Editing a minibinder against a Lactobacillus crispatus LysR family protein

Target sequence: MYKIQYLDQSFNFLKLEEEPIFIALPPNHKLARKDSIDLKDLEGYTVAIEKSGVSVIGDKVKEKLEKYPQINLKSYGIYNSSFFATAQYNNYLICIAKGMGIDTKPYVLRPLNVSEKALYGIYYRKKPSNLVKEFIKNFSEKKTVQ

Starting binder sequence: MSFFERIKSYLSEEEIEENPDNAVAAYNSFGPYFYFLNLDKKDGKIIAKSEYLTKEEVKEKLQ

Predicted complex (target, then binder):
């Protein structure tokens, strides 16, 4: 199951960071006042999450949410513009990682207190061009403050 | 700067030449797609255009 999320071994992978899973919610929502959200905090609300079988990390988080019967889970599609528009129209909370290019306005993001993290990195060819090498080097390097 | 912000800092409205040798794929383990980047270099700066691709599309374009 982990293996389904990665490209095959014919590519190099630069692992860069792990970030928390988030709940996206209206900025005036009661839970927007918290720095982070526990699973129990979601009881009584409707939470949208991507359908099963798409993301291993998403499925693990979904299993945790399912242990709280007072959380009304809505799991109806993949993360795309239609998914987010539907969730926002219905005032659902949204369980999400920070996606590249996903605009959740006017919703705000708060970390969900689960052990699962979103993994980010860069796949590139085994024999990269000089430009790709330069790009990867920029991401790999950490500059000291001194 | 987060991964998200670092990738976006390369995006440009300038035209780039698509060259399969200058492509990379940014991966997010929580989504169904890869953020595919076509890289170019203009005036000493690396710039990019992005598109969302499935895993299968990335394998074909990045091979």
């Amino acid at each position: 199951m982990y293996k389904i999320q990665y490209l095959d071994q014919s590519f190099n992978f630069l692992k860069l960071e792990e970030e928390p899973i988030f709940i996206a919610l209206p900025p005036n929502h009661k839970l927007a006042r918290k720095d982070s959200i526990d699973l129990k905090d979601l009881e009584g609300y409707t939470v949208a999450i991507e359908k099963s079988g798409v993301s291993v990390i998403g499925d693990k988080v979904k299993e945790k949410l399912e242990k709280y019967p007072q959380i009304n889970l809505k799991s109806y599609g993949i993360y795309n513009s239609s998914f987010f528009a539907t969730a926002q129209y219905n005032n659902y909370l949204i369980c999400i990682a920070k996606g590249m290019g996903i605009d959740t306005k006017p919703y705000v993001l708060r970390p969900l207190n689960v052990s699962e993290k979103a993994l980010y990195g860069i796949y590139y060819r085994k024999k990269p061009s000089n430009l790709v090498k330069e790009f990867i080097k920029n991401f790999s390097e950490k500059k000291t403050v001194q | 700067m987060s991964f998200f912000e670092r990738i976006k800092s390369y995006l440009s409205e300038e035209e780039i030449e698509e060259n399969p040798d200058n492509a990379v794929a940014a991966y997010n383990s929580f989504g169904p797609y890869f953020y595919f980047l076509n890289l170019d270099k203009k005036d000493g700066k690396i710039i990019a255009k992005s598109e969302y691709l499935t895993k299968e599309e990335v394998k074909e374009k990045l091979q």

The target is the substrate-binding protein of a LysR family transcriptional regulator, possibly a single domain of it. The 63-residue binder lays its first strand along the target's G121 and Y123, pairing backbone to backbone. The following loop sets binder F30 among the target's I21, I57, Y79 and A97, while the binder's first helix and sheet cover target L131, F135 and F139. The structures and binding effects described here, however plausible, are computed rather than measured.

Each design is made from, and compared with, the best so far, called the baseline. Edits always refer to binder residues.

Design 1. The edits are R6->A, Y27->L and K55->A. R6 hydrogen-bonds to the backbone of target N138 and F139, Y27 lies against target Y6, F13 and Y123, and K55 touches target L7. The predicted interaction with the target is unaffected, so the baseline stays. A6 retains only a contact with target F139, and A55 makes little contact. L27 loses a hydrogen bond to target Q5 but keeps the aromatic neighbours and the backbone pairing with target G121, suggesting that a nonpolar side chain is enough here.

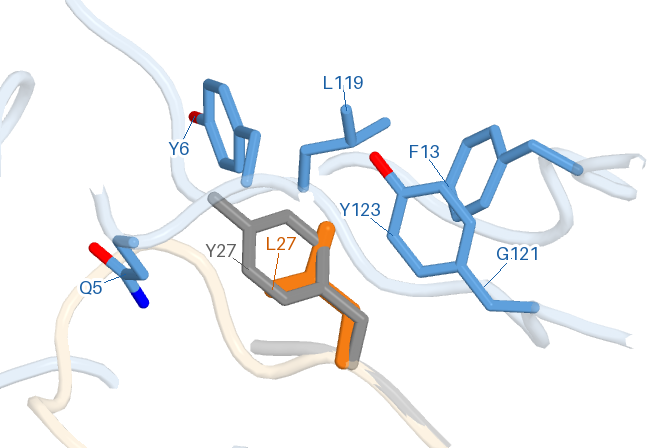
Y27->L beside target Q5, Y6, F13 and Y123, with the old side chain gray, the new one orange and target residues blue. Only one of the repeated predictions is pictured each time, with dashes for its possible hydrogen bonds; the text follows the consensus of the predictions, so the two can differ.

Design 2. Y35->V replaces a ring resting on target M100, and L62->Y replaces a leucine against target F11, Y123 and R125. Predicted affinity stays about the same, and neither edit is kept. V35 has no lasting contact with the target, while Y62 still reaches target F11 and R125. The M100 contact from position 35 appears dispensable.

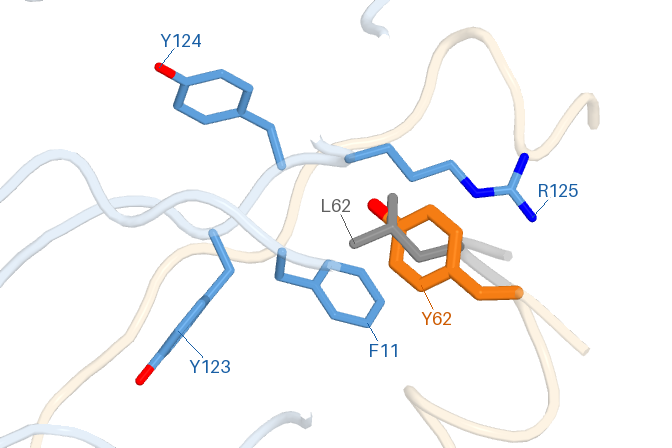
L62->Y with target F11, Y123 and R125.

Design 3. This design combines A25->D, A26->F and L62->F. A25 pairs with the backbone of target Y123, A26 only grazes the target, and L62 lies by target F11, Y123 and R125. The variant is expected to bind about as well as the baseline, which stands. D25 adds a hydrogen bond to target Y6, F26 reaches target L16 and Y120, and F62 meets target L7 and F11. Binder F3, however, loses target G121 and I122, so gains and losses may cancel.

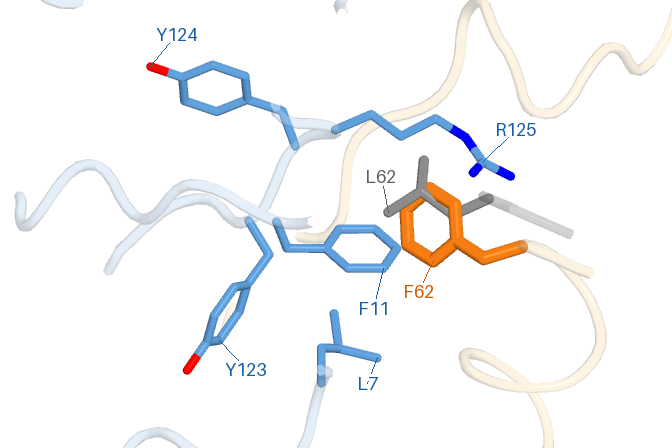
L62->F with target L7, F11, Y123 and R125.

Design 4. V24->L enlarges a side chain among target I122, V132 and F135, and Y52->F removes a hydroxyl bonded to the backbone of target M100. The pair does little to predicted binding and is set aside. L24 keeps target I122 and F135, F52 hardly reaches target M100, and binder R6 gains a salt bridge to target E17. The Y52 hydrogen bond seems not to be essential.

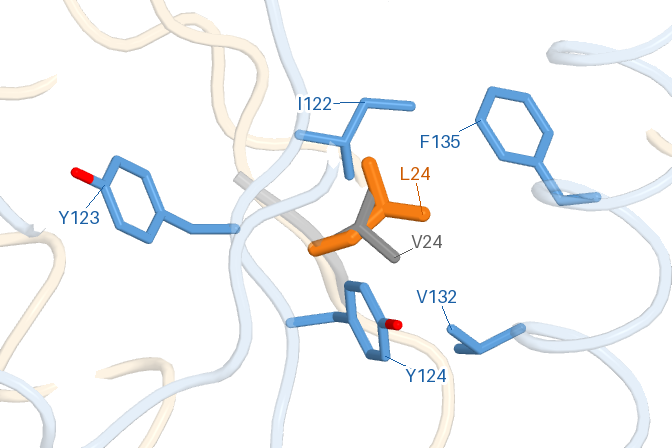
V24->L with target I122, V132 and F135.

Design 5. The edits are I7->L, A25->Y and S29->V. I7 rests on target F139, A25 pairs with target Y123, and S29 hydrogen-bonds to the backbone of target L119 through both its backbone and its hydroxyl. Relative to the baseline, this is predicted to be a poorer binder, and it is dropped. L7 keeps target F139 and Y25 reaches target F11, but binder D21 loses its salt bridge to target R125. V29 touches target I57 yet cannot make the hydroxyl's bond, a plausible cost, though any of the three edits could be responsible.

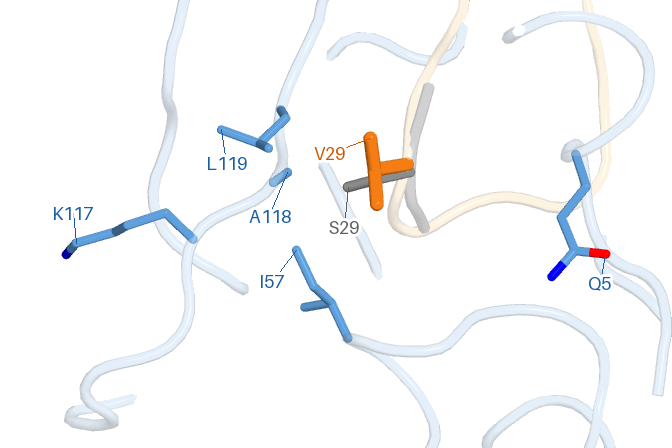
S29->V with target I57, A118 and L119.

Design 6. F4->D puts a charge where a ring touches target M100, and K59->H changes a lysine lying against target L7 and D8. Modelled with the target, the variant seems no different as a binder, and the baseline holds. Both new side chains make only glancing contact, so the original contacts probably contribute little.

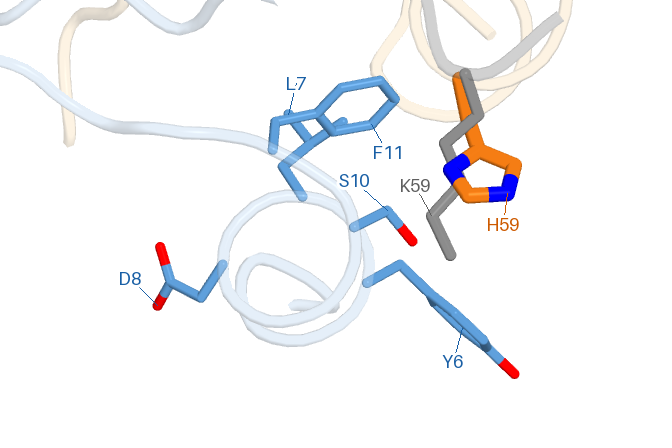
K59->H with target L7, D8 and F11.

Design 7. N28->Y enlarges a residue against target Y120, and K59->V shortens the lysine by target L7 and D8. The computed interaction is essentially unchanged, and the edits are not retained. Y28 adds target M100 and V59 meets target Y6 and L7, while binder F3 and V58 each lose a neighbour. Extra nonpolar contact at these positions apparently brings no net benefit.

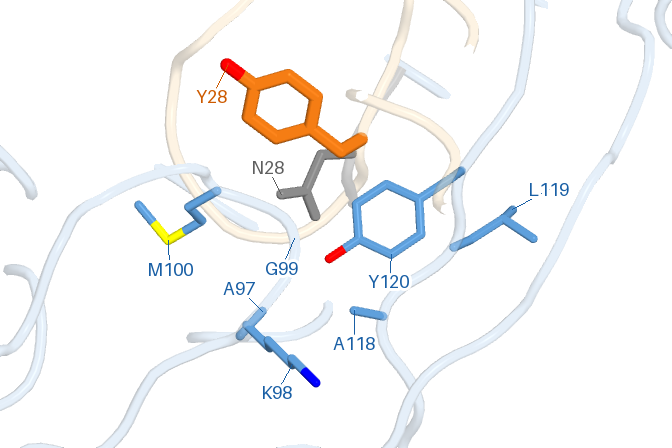
N28->Y with target M100, L119 and Y120.

Design 8. Here I7->F, Y10->F and Y35->W come together. I7 touches target F139, Y10 lies on target F135 and F139 and hydrogen-bonds to target N138, and Y35 touches target M100. Predicted affinity holds level, leaving the baseline in place. F7 and F10 keep their aromatic partners, W35 makes no stable contact, and the salt bridge from binder R6 to target E17 reappears. The ring at position 10 seems to matter more than its hydroxyl.

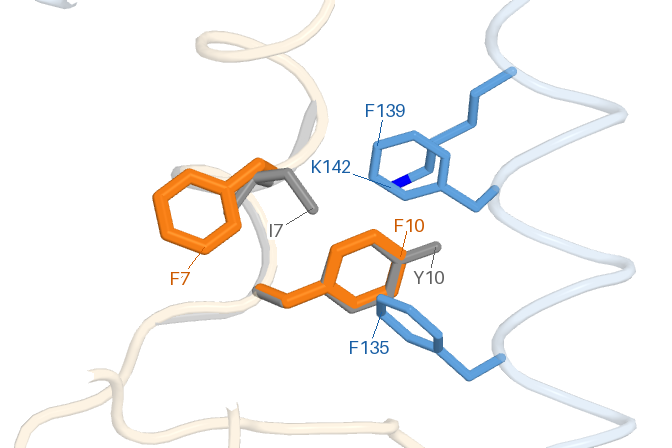
Y10->F and I7->F with target F135, F139 and K142, the old binder laid onto the new pose.

Design 9. P20->L changes a loop proline that just brushes target R125, and K55->D reverses the charge of a residue touching target L7. The variant is predicted to bind far less avidly than the baseline and is discarded. The binder shifts on the target: L20 meets target F11, D55 has no lasting contact, and binder F3 loses target L16, Y120 and G121. Alanine was tolerated at 55 in design 1, so the likelier causes are the new negative charge or the loss of proline's rigidity.

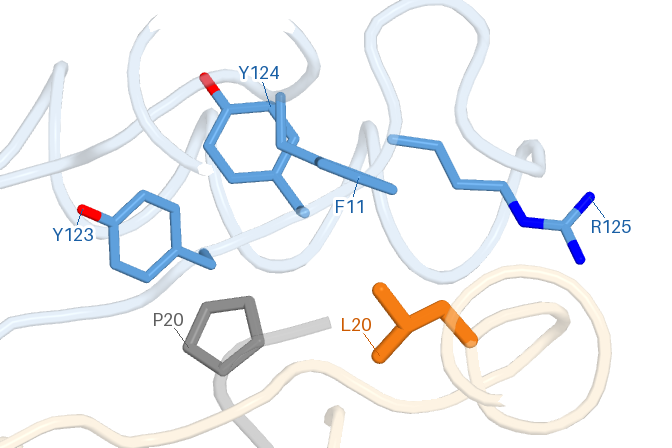
P20->L with target F11, Y123 and R125, the old binder laid onto the new pose.

Design 10. The edits are F3->N, N22->Y and F30->W. F3 lies against target L16, Y120 and I122, N22 hydrogen-bonds to target S129, and F30 fills the pocket around target I21, I57, Y79 and A97. Together they severely impair predicted binding and are rejected. The model cannot place this binder reliably, so its contacts are unknown. Asparagine may be too polar for the F3 patch, tyrosine may break the S129 bond, or tryptophan may overfill the pocket.

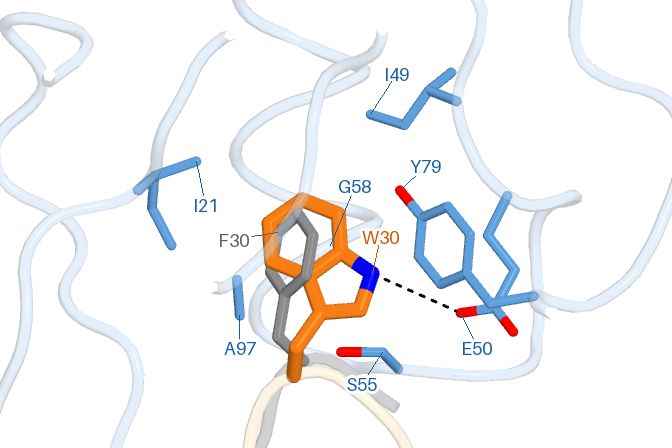
F30->W with target I21, G58, Y79 and A97.

Design 11. Y10->W enlarges the ring that contacts target F135, N138 and F139, and V58->L lengthens a side chain touching target L7. The result is predicted to be a better binder and becomes the baseline, with both edits carried forward. W10 lies against target F139 and K142, whereas L58 has no persistent contact. Binder F3 gains a backbone hydrogen bond with target G99, R6 bridges to target E17, and L62 reaches target L7. An aromatic face suits both a phenylalanine and a lysine and may help seat the first helix, although L58 could be acting indirectly.

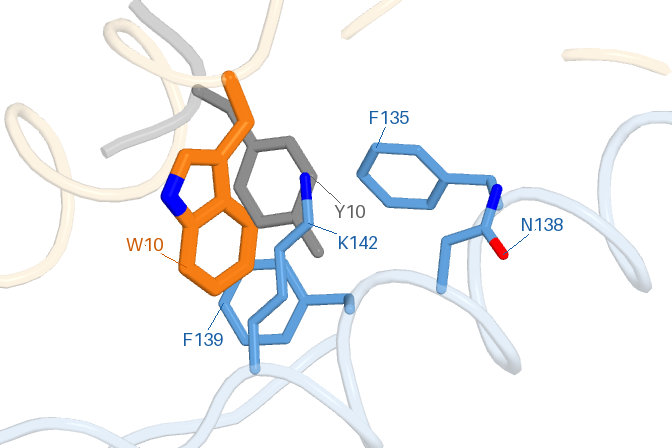
Y10->W with target F135, N138, F139 and K142.

Design 12. This design makes V24->F, S29->M and Q63->L. V24 now sits among target I122, Y124, V132 and F135, S29 bonds to target S55 and L119, and Q63 has no regular partner. In the modelled complex the variant looks a weaker binder, and it is not kept. F24 retains only target I122 and F135, L63 reaches target F11, and M29 touches target I57 and A118 but loses serine's hydrogen bonds. As in design 5, a nonpolar residue at 29 accompanies a decline, though crowding at 24 may also contribute.

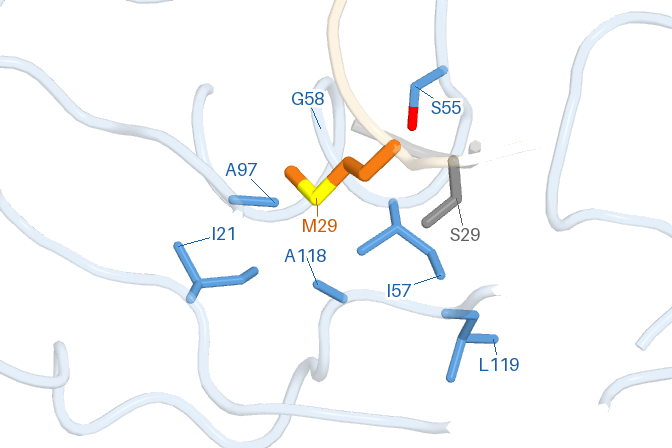
S29->M with target S55, I57, A118 and L119.

Design 13. The edits are I7->L, V24->I and G31->Y. I7 touches target F139, V24 fills the space by target I122, Y124, V132 and F135, and G31 skims target E50, V54 and Y79. The predicted interaction suffers, so the baseline remains. L7 adds target F135, I24 loses target Y124, and Y31 reaches target Y79, A97 and G99. Binder F3 loses its bond with target G99 and binder P32 leaves target I78, so the tyrosine may distort the loop. I7->L also featured in design 5 and cannot be cleared.

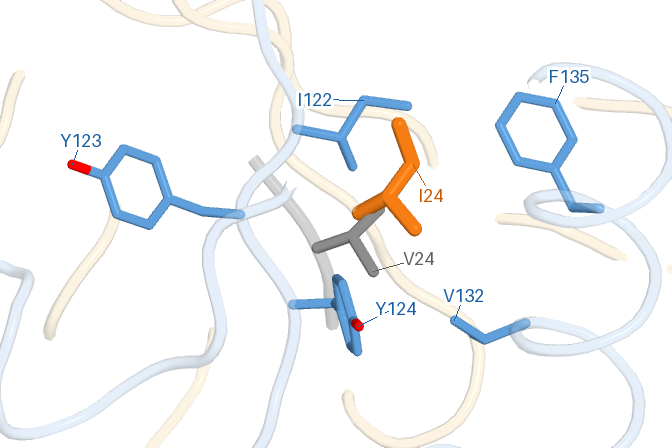
V24->I with target I122, Y124, V132 and F135.

Design 14. F30->G removes the ring from the pocket around target I21, I57, Y79 and A97, and L62->F changes a residue against target L7 and F11. Predicted affinity goes down, and the edits are dropped. G30 makes only faint contact, while F62 keeps its neighbours and adds target Y123. Since L62->F was tolerated in design 3, the emptied hydrophobic pocket is the likely cause.

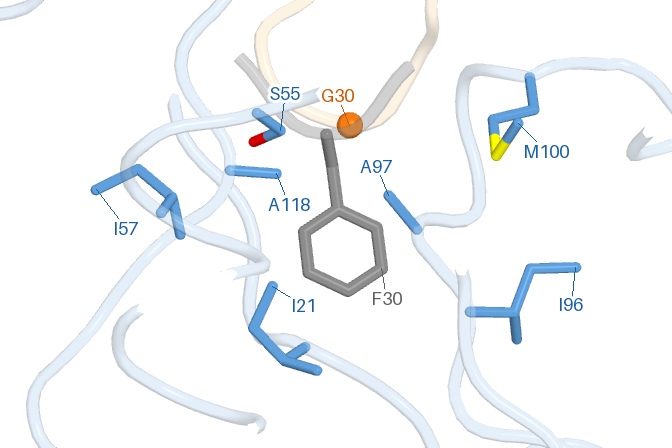
F30->G with target I21, I57, I96 and A97.

Design 15. R6->A removes the arginine now bridged to target E17, and A26->N changes a residue lightly touching target G121 and I122. The variant is expected to bind much less avidly than the baseline and is abandoned. A6 touches target F139, N26 hydrogen-bonds to the backbone of target G121, and binder F3 loses target E17, G99 and Y120. R6->A was harmless in design 1, whose baseline lacked the bridge, and position 26 accepted phenylalanine. Either the bridge has become important or a polar group at 26 unsettles F3.

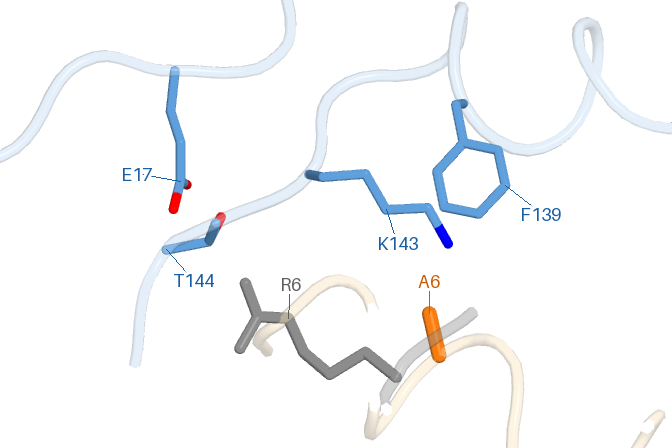
R6->A with target E17 and F139.

Design 16. The edits are W10->F, K41->E and E60->D. W10 lies on target F139 and K142, K41 touches target L131 and forms a salt bridge with target E134, and E60 has no stable contact. The combination improves predicted binding and becomes the baseline. F10 keeps both partners, D60 stays clear of the target, and E41 puts a negative charge near target E134, which would ordinarily be unfavorable. Binder I7 gains target I122, Y27 bonds to the backbone of target Y2, and P32 gains target E50. These small adjustments may help, but the contacts do not clearly explain the gain.

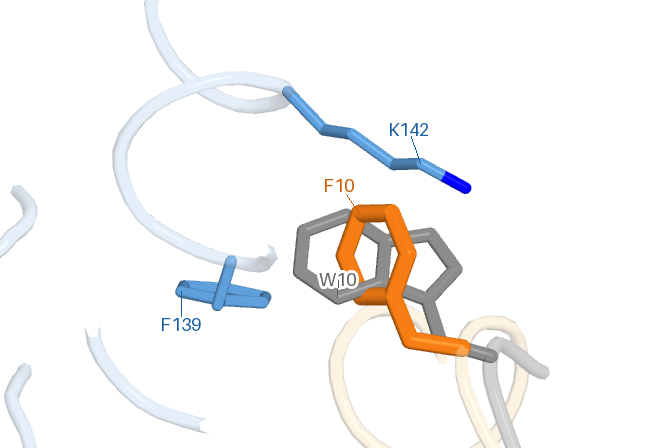
W10->F with target F139 and K142.

Design 16 is the best overall. It carries Y10->F, K41->E, V58->L and E60->D relative to the start, is predicted to bind better, and has a confidently modelled interface.

Final binder sequence: MSFFERIKSFLSEEEIEENPDNAVAAYNSFGPYFYFLNLDEKDGKIIAKSEYLTKEELKDKLQ

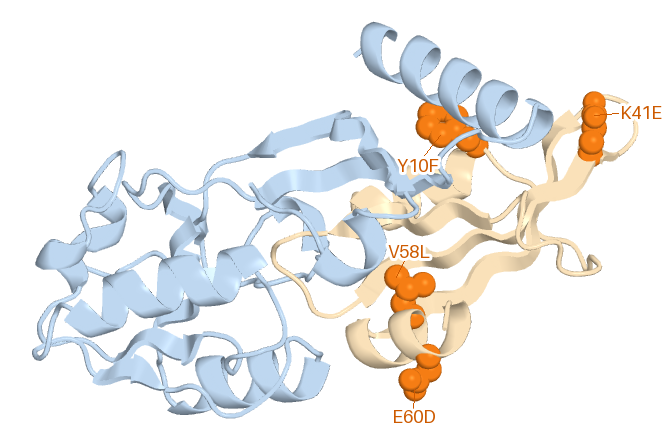
The whole final complex, with the target pale blue, the binder pale orange and the side chains that differ from the start as orange spheres.

What does this target want from a binder? No edit was tested alone, so the assignments are inferences. The predictions favor a strand whose positions 25 and 27 pair with target Y123 and G121, followed by a serine at 29 bonding to target L119 and a phenylalanine at 30 filling the pocket. They favor an aromatic ring at binder position 10 against target F139 and K142, and keeping binder F3 on target L16 and Y120, with R6 near target E17. Binder position 24 suits valine or leucine, beside the nonpolar L37, L39 and I46 that help cover target F135.

Binder positions 4, 35, 52, 59 and 62 look tolerant, and the salt bridge from 41 appears unnecessary. The predictions argue against emptying the pocket at 30 or making 29 nonpolar. With less certainty, they also disfavor leucine at 7, asparagine at 3 or 26, aspartate at 55, and bulky replacements for the binder's loop residues P20, N22, F30 and G31.